Mutations in a nanobody designed against UPF0235 protein BWX44_01260

The target was UPF0235 protein BWX44_01260, from Spirochaetota.

Target sequence: MRTPSARLLEHLDILKPALHEEKEGIVLDVYVIPRAPYDSVEGLRDGRILLRVKAAPEKGKANEAVLDLIADYFDIASSNLRILRGHSSKRKSILLQSFRENR

Starting nanobody, numbered sequentially rather than by an antibody scheme: QVQLQESGGGLVQPGGSLRLSCAASGRTSSRNTMSWFRQAPGKEREFVAVASSGGDLKFYADSVQGRFTVSRDDAKNTVYLQMNSLKPEDTAVYYCAIYDSRSLYRVYHYWGQGTQVTVSS

Predicted starting complex, target first:
């Protein structure tokens, strides 16, 4: 059985307004700024984790960049992440599947 | 500095229950995460449970989900672990940890000394 990443545990309390428990894991509510000069996790804005990504706003590119940024920031496998809601929106909900191996 | 002291460990039969406590002394911010880890002989330390401040978010390892309950008394800076339906596989030293998040860039963490839980016939 896997331990949750230390980076998730380290930032859990600060980020908790944007985190919600669901049956399959943790949902992260994010707000995405595309075409930024750099990729970054910038804290909270209006109850969402503010993300900047360099990727263009076209649906597939920004979405891939968001998942990669979250995976890198929390030091987790991107296969444990998927977008639940907001595929075409700057406001996205992303599922982190807790305690799961790669399929 | 923050010091953590676990208590409540002991010997119990399979199917039994124990309640662990861990009190933090010293200065912490109001925003911290308290968690339980355990380490069995010959194994790496593994995650058991975590609670955010106020108990708003709680997560459990799959192996203890439904059997263990984490809770907090923030006025006492104390985290609890109620362990029910104990199995021999739960035998380990249980450690308390606190992650004191000051910002996205400053997180301090501290560990307790551990308390032994032994589940045996």
């Amino acid at each position: 059985m896997r331990t949750p990443s230390a980076r998730l545990l380290e930032h859990l309390d600060i980020l908790k307004p944007a985190l919600h428990e669901e049956k399959e894991g943790i949902v992260l509510d994010v707000y995405v700024i595309p075409r930024a000069p750099y990729d970054s996790v910038e804290g909270l804005r209006d109850g969402r984790i503010l993300l900047r990504v360099k990727a263009a706003p076209e649906k597939g590119k920004a979405n891939e960049a968001v998942l990669d940024l979250i995976a890198d920031y929390f030091d987790i496998a991107s296969s444990n992440l998927r977008i639940l809601r907001g595929h075409s929106s700057k406001r996205k909900s992303i599922l982190l599947q807790s305690f799961r191996e790669n399929r | 500095q923050v010091q953590l002291q676990e208590s409540g460990g002991g010997l119990v039969q399979p199917g039994g229950s124990l309640r662990l406590s861990c009190a933090a002394s010293g200065r912490t911010s109001s925003r911290n995460t308290m968690s339980w880890f355990r380490q069995a002989p010959g194994k790496e330390r593994e995650f058991v449970a975590v609670a955010s401040s106020g108990g708003d978010l709680k997560f459990y390892a799959d192996s203890v989900q439904g059997r263990f309950t984490v809770s907090r008394d923030d006025a006492k800076n104390t985290v609890y672990l109620q362990m029910n339906s104990l199995k021999p596989e739960d035998t380990a030293v249980y450690y308390c940890a606190i992650y004191d998040s000051r910002s996205l860039y400053r997180v301090y963490h501290y560990w307790g000394q551990g308390t032994q839980v032994t589940v045996s016939s």

None of these binders was made or tested, and all structures and effects on binding are computed predictions.

The first variant, Y99W in CDR3, outperformed the starting design in silico. Like the tyrosine before it, the tryptophan lay against Leu9 and Glu10 on a target helix, and its broader ring may have covered them better. Other contacts shifted too: binder Ser101 moved its hydrogen bond from the target's Glu10 backbone to His11, and binder Phe59 traded target Glu21 for Pro4. This variant became the current lead.

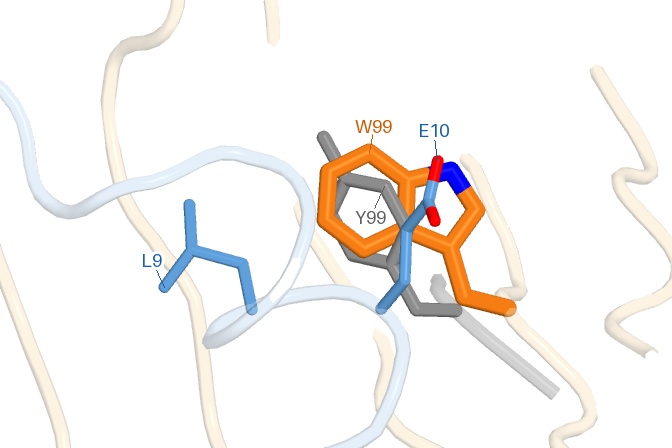
Y99W beside target Leu9 and Glu10, with the old side chain in gray, the new one in orange and target residues in blue. Here and below, any dashes link polar atoms that lie close in one sampled model; the discussion ignores those that don't recur across predictions.

With D56R/H109R, predicted affinity fell sharply. In the current lead, CDR2 Asp56 formed a salt bridge with target Lys16, and CDR3 His109 hydrogen-bonded to target Glu10. The variant could not be placed reliably on the target. An arginine facing a lysine would replace attraction with repulsion, although the effects of the two mutations were not separated.

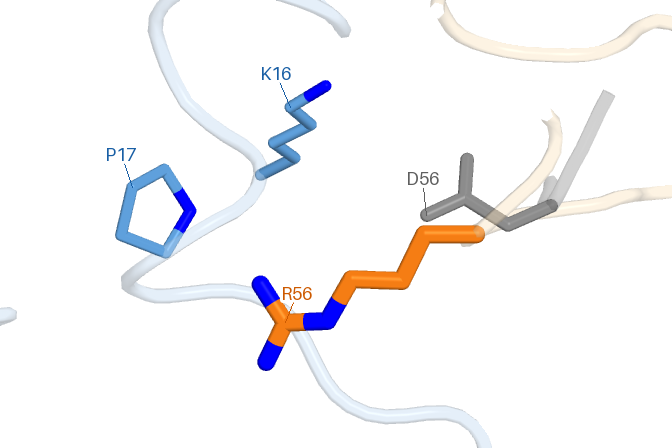
D56R with target Lys16 and Pro17.

W99G in CDR3 underperformed the current lead by a wide margin in silico. Glycine removed the ring that had covered target Leu9 and Glu10, and no dependable binding mode emerged. The likely costs were a gap over the helix and a more flexible loop.

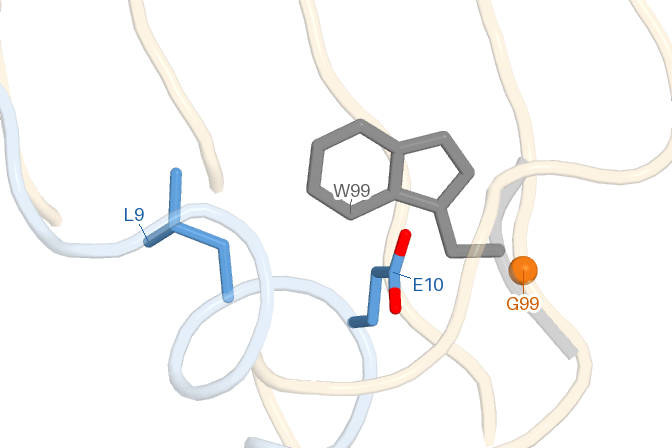
W99G laid onto the earlier design's pose, with target Leu9 and Glu10.

V50P in CDR2 was predicted to diminish binding greatly. Binder Val50 had made a hydrophobic contact with target Leu9, whereas the proline variant's position was uncertain. Proline lacks a backbone amide hydrogen and restricts the chain, so it may have distorted the strand leading into the loop.

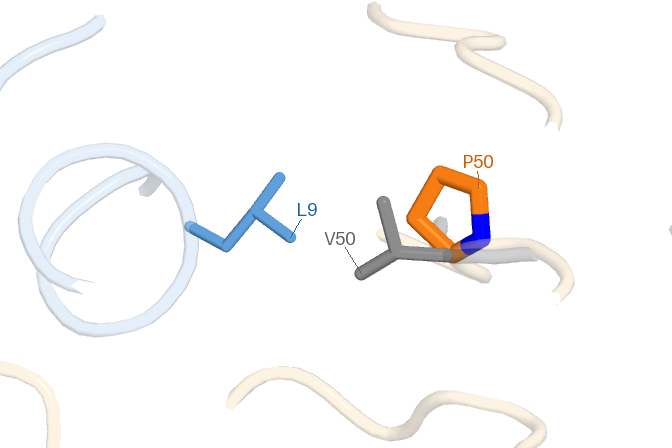
V50P overlaid on the earlier design's pose, next to target Leu9.

Predicted affinity also dropped steeply with S101T in CDR3. The serine had hydrogen-bonded to target His11 and rested against both His11 and Ile14. Threonine kept the hydroxyl, yet gave no convincing complex, suggesting that its extra methyl group did not fit here.

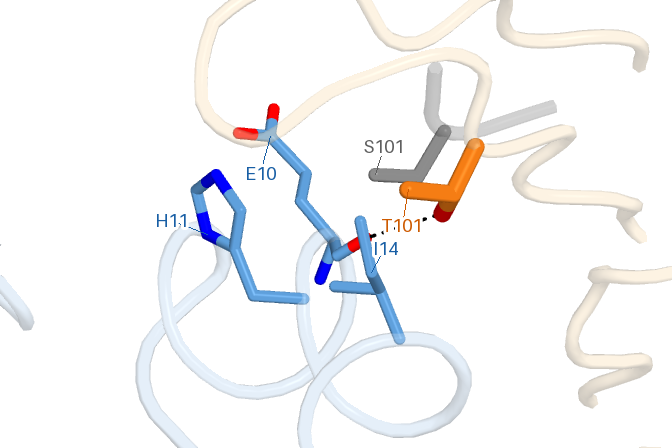
S101T among target Glu10, His11 and Ile14.

The V50M/W99V variant fared far worse than the current lead in silico. Binder Val50 and Trp99 had both touched target Leu9, with the tryptophan also reaching Glu10. Lengthening one side chain while shrinking the other left the docking unresolved, perhaps because the pair no longer fitted around the leucine. Either mutation could have been responsible.

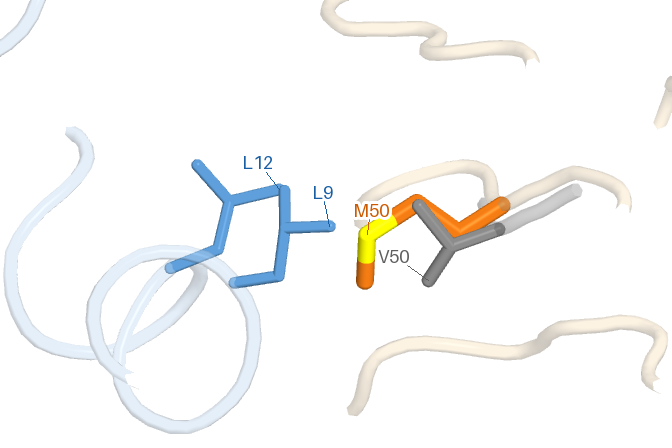
V50M near target Leu9 and Leu12.

L104P in CDR3 brought a large fall in predicted affinity. Binder Leu104 had used its backbone to hydrogen-bond with target His11 and Tyr73, while packing against His11 and Leu15. The variant had no well-defined placement. Proline probably disturbed that backbone arrangement as well as removing the leucine's hydrophobic reach.

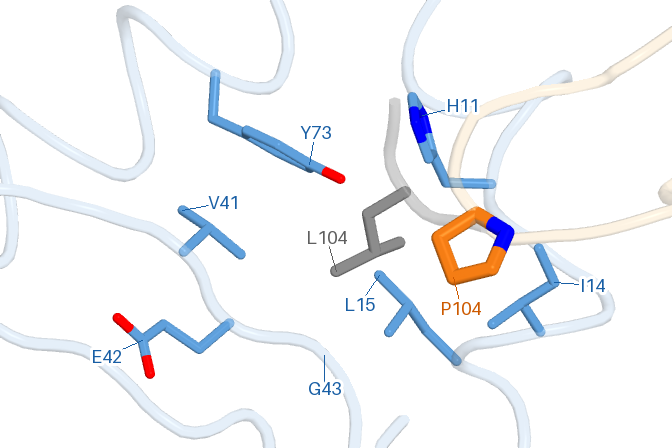
L104P with target His11, Leu15, Tyr73 and their neighbors.

F59V/Y105L was predicted to weaken binding severely. CDR2 Phe59 had lain against target Pro4, Leu12 and Ile26. CDR3 Tyr105 had contacted target Val41 and Tyr73 and hydrogen-bonded to the Val41 backbone. No reliable complex was obtained with the smaller aliphatic residues, which presumably filled these sites poorly, though the loss could not be assigned to either alone.

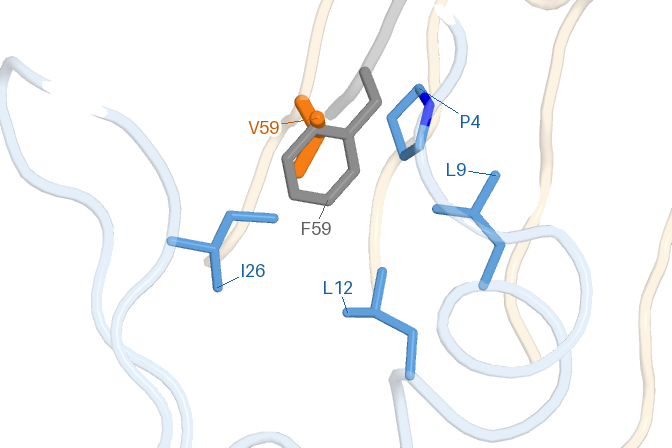
F59V with target Pro4, Leu9, Leu12 and Ile26.

The single mutation F59H strongly underperformed in silico. Histidine kept a ring at the binder position that had faced target Pro4, Leu12 and Ile26, but the nanobody's orientation became uncertain. A smaller, more polar ring seemed a poor match for this hydrophobic patch.

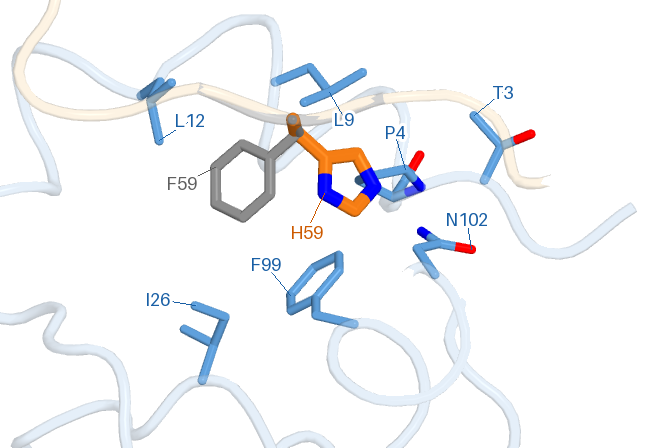
F59H laid onto the earlier design's pose, with target residues including Pro4, Leu12 and Ile26.

With W99Y/V107A in CDR3, predicted affinity rose. The restored Tyr99 contacted target Ala6 as well as Leu9 and Glu10, while binder Ala107 kept the valine's contact with target Glu10 and gave up His11. In the framework, Phe37 replaced Phe47 against target Leu9. This variant became the current lead. It differed from the starting design only by V107A, so that mutation accounted for its advantage over the start, possibly by letting the loop settle more easily against the helix.

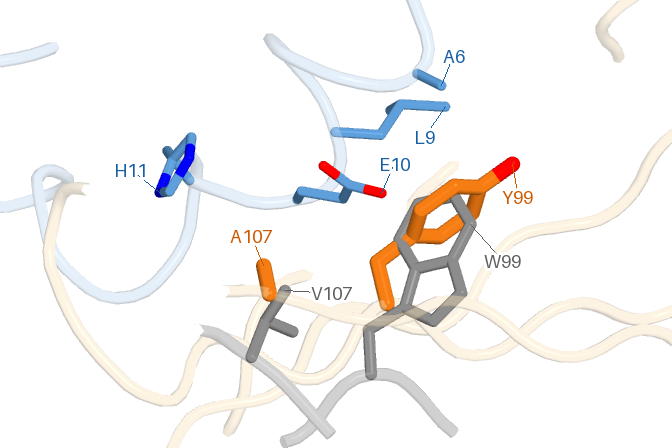
W99Y/V107A beside target Ala6, Leu9, Glu10 and His11.

N32Y in CDR1 was predicted to diminish binding. The asparagine had only grazed target Asp13, whereas the tyrosine hydrogen-bonded to it through the binder's backbone. Further contacts appeared elsewhere, including binder Thr33 with target Leu12 and binder Leu104 with target Tyr73. These gains did not explain the decline.

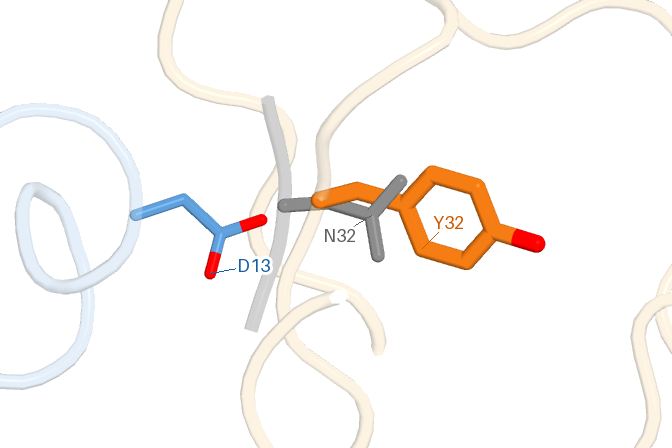
N32Y next to target Asp13.

S53K/L104H fell far behind the current lead in silico. CDR2 Ser53 had hydrogen-bonded to target Asp13 and Lys16 through both backbone and side chain, and CDR3 Leu104 had packed against target Leu15, Glu42 and Gly43. The variant's contacts could not be established. Lysine may have been repelled by target Lys16, or histidine may have been too polar to replace the leucine.

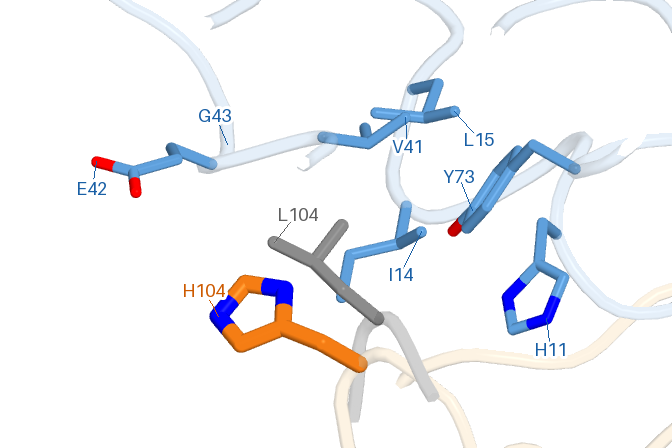
L104H superimposed on the earlier design's pose, with target residues including Leu15, Glu42 and Gly43.

For V50I/F59H, the predicted loss of affinity was large. In CDR2, Val50 had touched target Leu9 and Phe59 had touched target Leu12, Glu21 and Ile26; the variant lacked a trustworthy bound structure. F59H had already been damaging by itself and may have sufficed here, so little could be concluded about isoleucine.

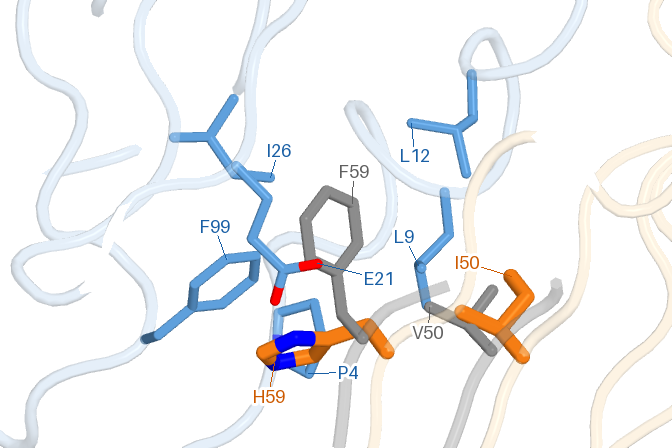
V50I/F59H with target residues including Leu9, Leu12, Glu21 and Ile26.

Y105F in CDR3 was predicted to diminish binding sharply. Phenylalanine still lay against target Val41 and Tyr73, but without the hydroxyl it lost the hydrogen bond to the Val41 backbone. Among other shifts, binder Ser101 lost its bond to the target's Glu10 backbone, and binder Leu104 lost contact with target Glu42. The hydroxyl thus appeared to anchor the loop in a way that ring packing alone could not.

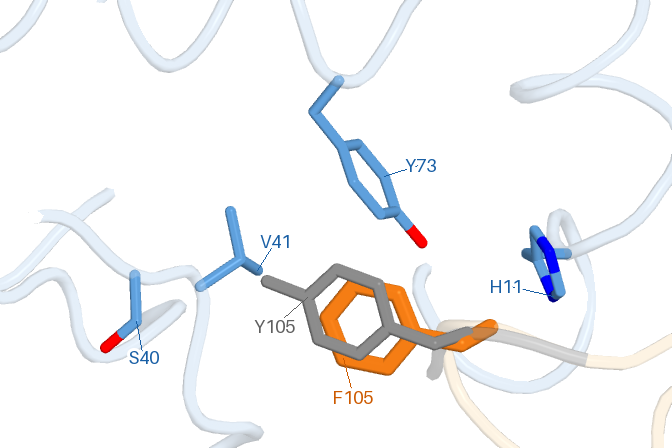
Y105F with target His11, Ser40, Val41 and Tyr73.

The CDR3 pair S103G/A107E heavily underperformed in silico. Binder Ser103 had only brushed target His11 and Ile14, while binder Ala107 sat against target Glu10. No clear docking arrangement remained. A glutamate there could repel Glu10, and glycine could loosen the loop, but neither effect was isolated.

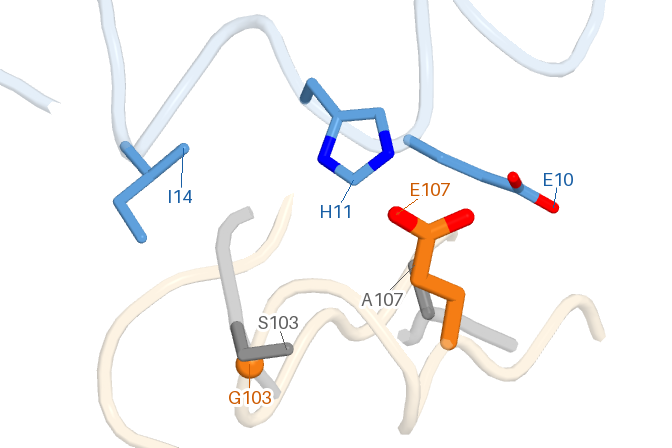
S103G/A107E laid onto the earlier design's pose, with target Glu10, His11 and Ile14.

Predicted affinity plunged with L57N in CDR2. The leucine had nestled against target Leu12, Lys16 and Leu19, and its replacement left the binding mode in doubt. Asparagine is similar in size but polar, and probably suited neither the target's leucines nor the hydrocarbon stem of its lysine.

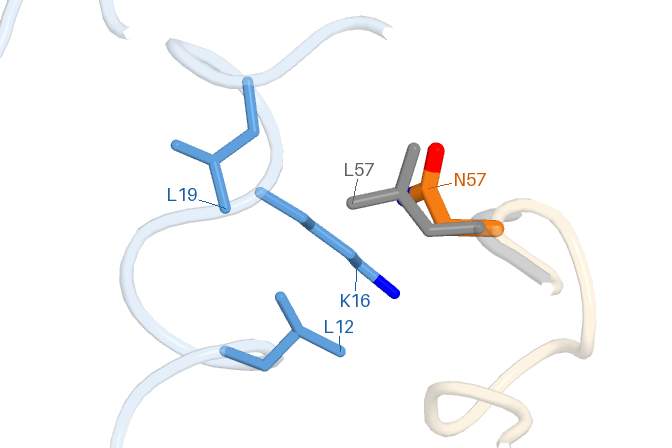
L57N overlaid on the earlier design's pose, beside target Leu12, Lys16 and Leu19.

N32K/S53W underperformed the current lead in silico. In CDR1, Lys32 stayed as marginal to target Asp13 as the asparagine had been. In CDR2, Trp53 kept a backbone hydrogen bond to target Lys16 but lost the serine's other bonds to Asp13 and Lys16. Binder Thr33 picked up hydrogen bonds to target Asp13, while framework Phe37 lost target Leu9. Losing the serine's network was a plausible cause, although a contribution from N32K could not be excluded.

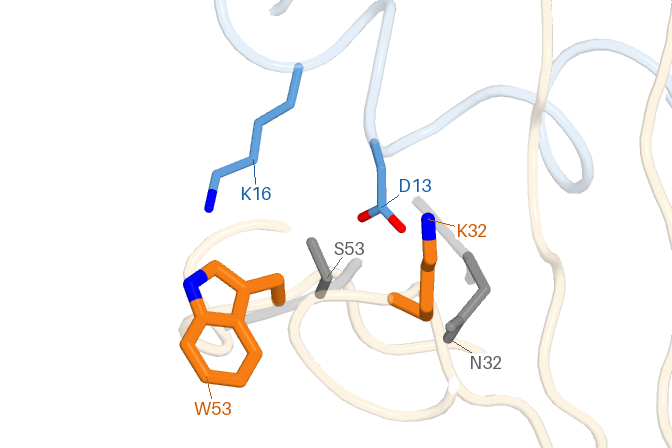
N32K/S53W near target Asp13 and Lys16.

N32Y/V50F lowered predicted affinity drastically. Binder Asn32 had scarcely reached target Asp13 and binder Val50 had rested on target Leu9, but this variant could not be positioned with confidence. N32Y alone had cost less, which suggested that V50F added to the damage, perhaps by crowding the leucine with a bulky ring.

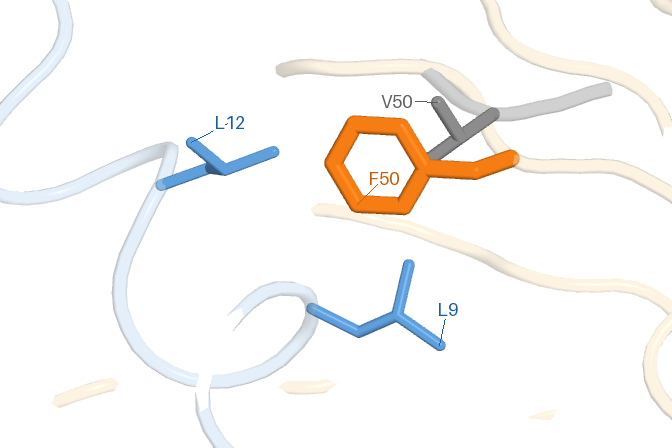
V50F with target Leu9 and Leu12.

S52T in CDR2 was predicted to boost binding. The serine had made only glancing contact with target Asp13 and Lys16, whereas threonine packed against both and also reached Leu12. Its added methyl group appeared to fill spare room, and the hydrogen bonds of neighboring binder Ser53 were preserved. The mutation was kept.

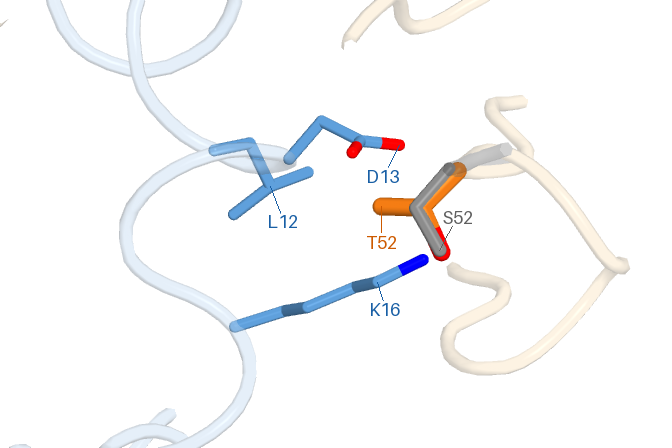
S52T beside target Leu12, Asp13 and Lys16.

The best design overall carried S52T/V107A, with position 99 back at its original tyrosine. It far outperformed the starting nanobody in silico, and its interface was predicted with moderate confidence.

Final sequence: QVQLQESGGGLVQPGGSLRLSCAASGRTSSRNTMSWFRQAPGKEREFVAVATSGGDLKFYADSVQGRFTVSRDDAKNTVYLQMNSLKPEDTAVYYCAIYDSRSLYRAYHYWGQGTQVTVSS

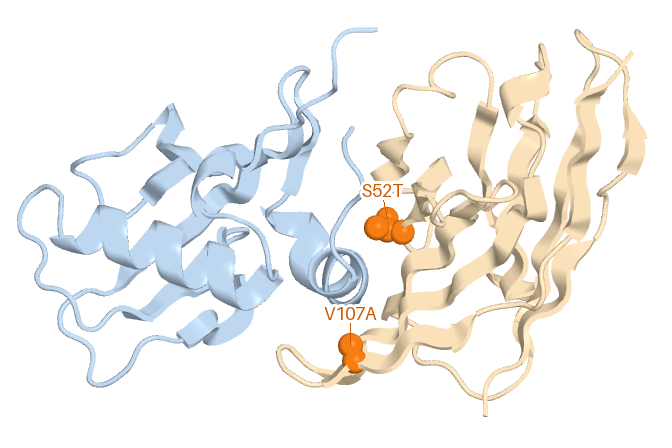
The final complex, with the target in pale blue, the binder in pale orange and the side chains changed by S52T/V107A as orange spheres.

The predictions favored a binder that covered the target's hydrophobic surface with closely sized side chains. That meant an aromatic residue at binder position 99 over target Leu9 and Glu10, valine at 50 beside target Leu9, leucine at 57 against target Lys16 and Leu19, and phenylalanine at 59 over target Leu12 and Ile26. Leucine at 104 supplied both packing against target Leu15 and a backbone hydrogen bond to target Tyr73. The lasting gains came from small adjustments in size: threonine at 52 against target Leu12, Asp13 and Lys16, and alanine at 107 against target Glu10.

They also favored keeping the polar anchors, most clearly the hydroxyl of binder Tyr105 on the target's Val41 backbone. Binder Ser53 with target Asp13 and Lys16, binder Asp56 with target Lys16, and binder His109 with target Glu10 looked worth preserving too, though these were changed only in pairs. Single mutations argued against proline at binder positions 50 and 104, glycine at 99, polar replacements at 57 and 59, threonine at 101, phenylalanine at 105 and tyrosine at 32. Less directly, the paired mutations argued against bulky residues at 50 and 53, and against placing a like charge opposite target Lys16 or Glu10.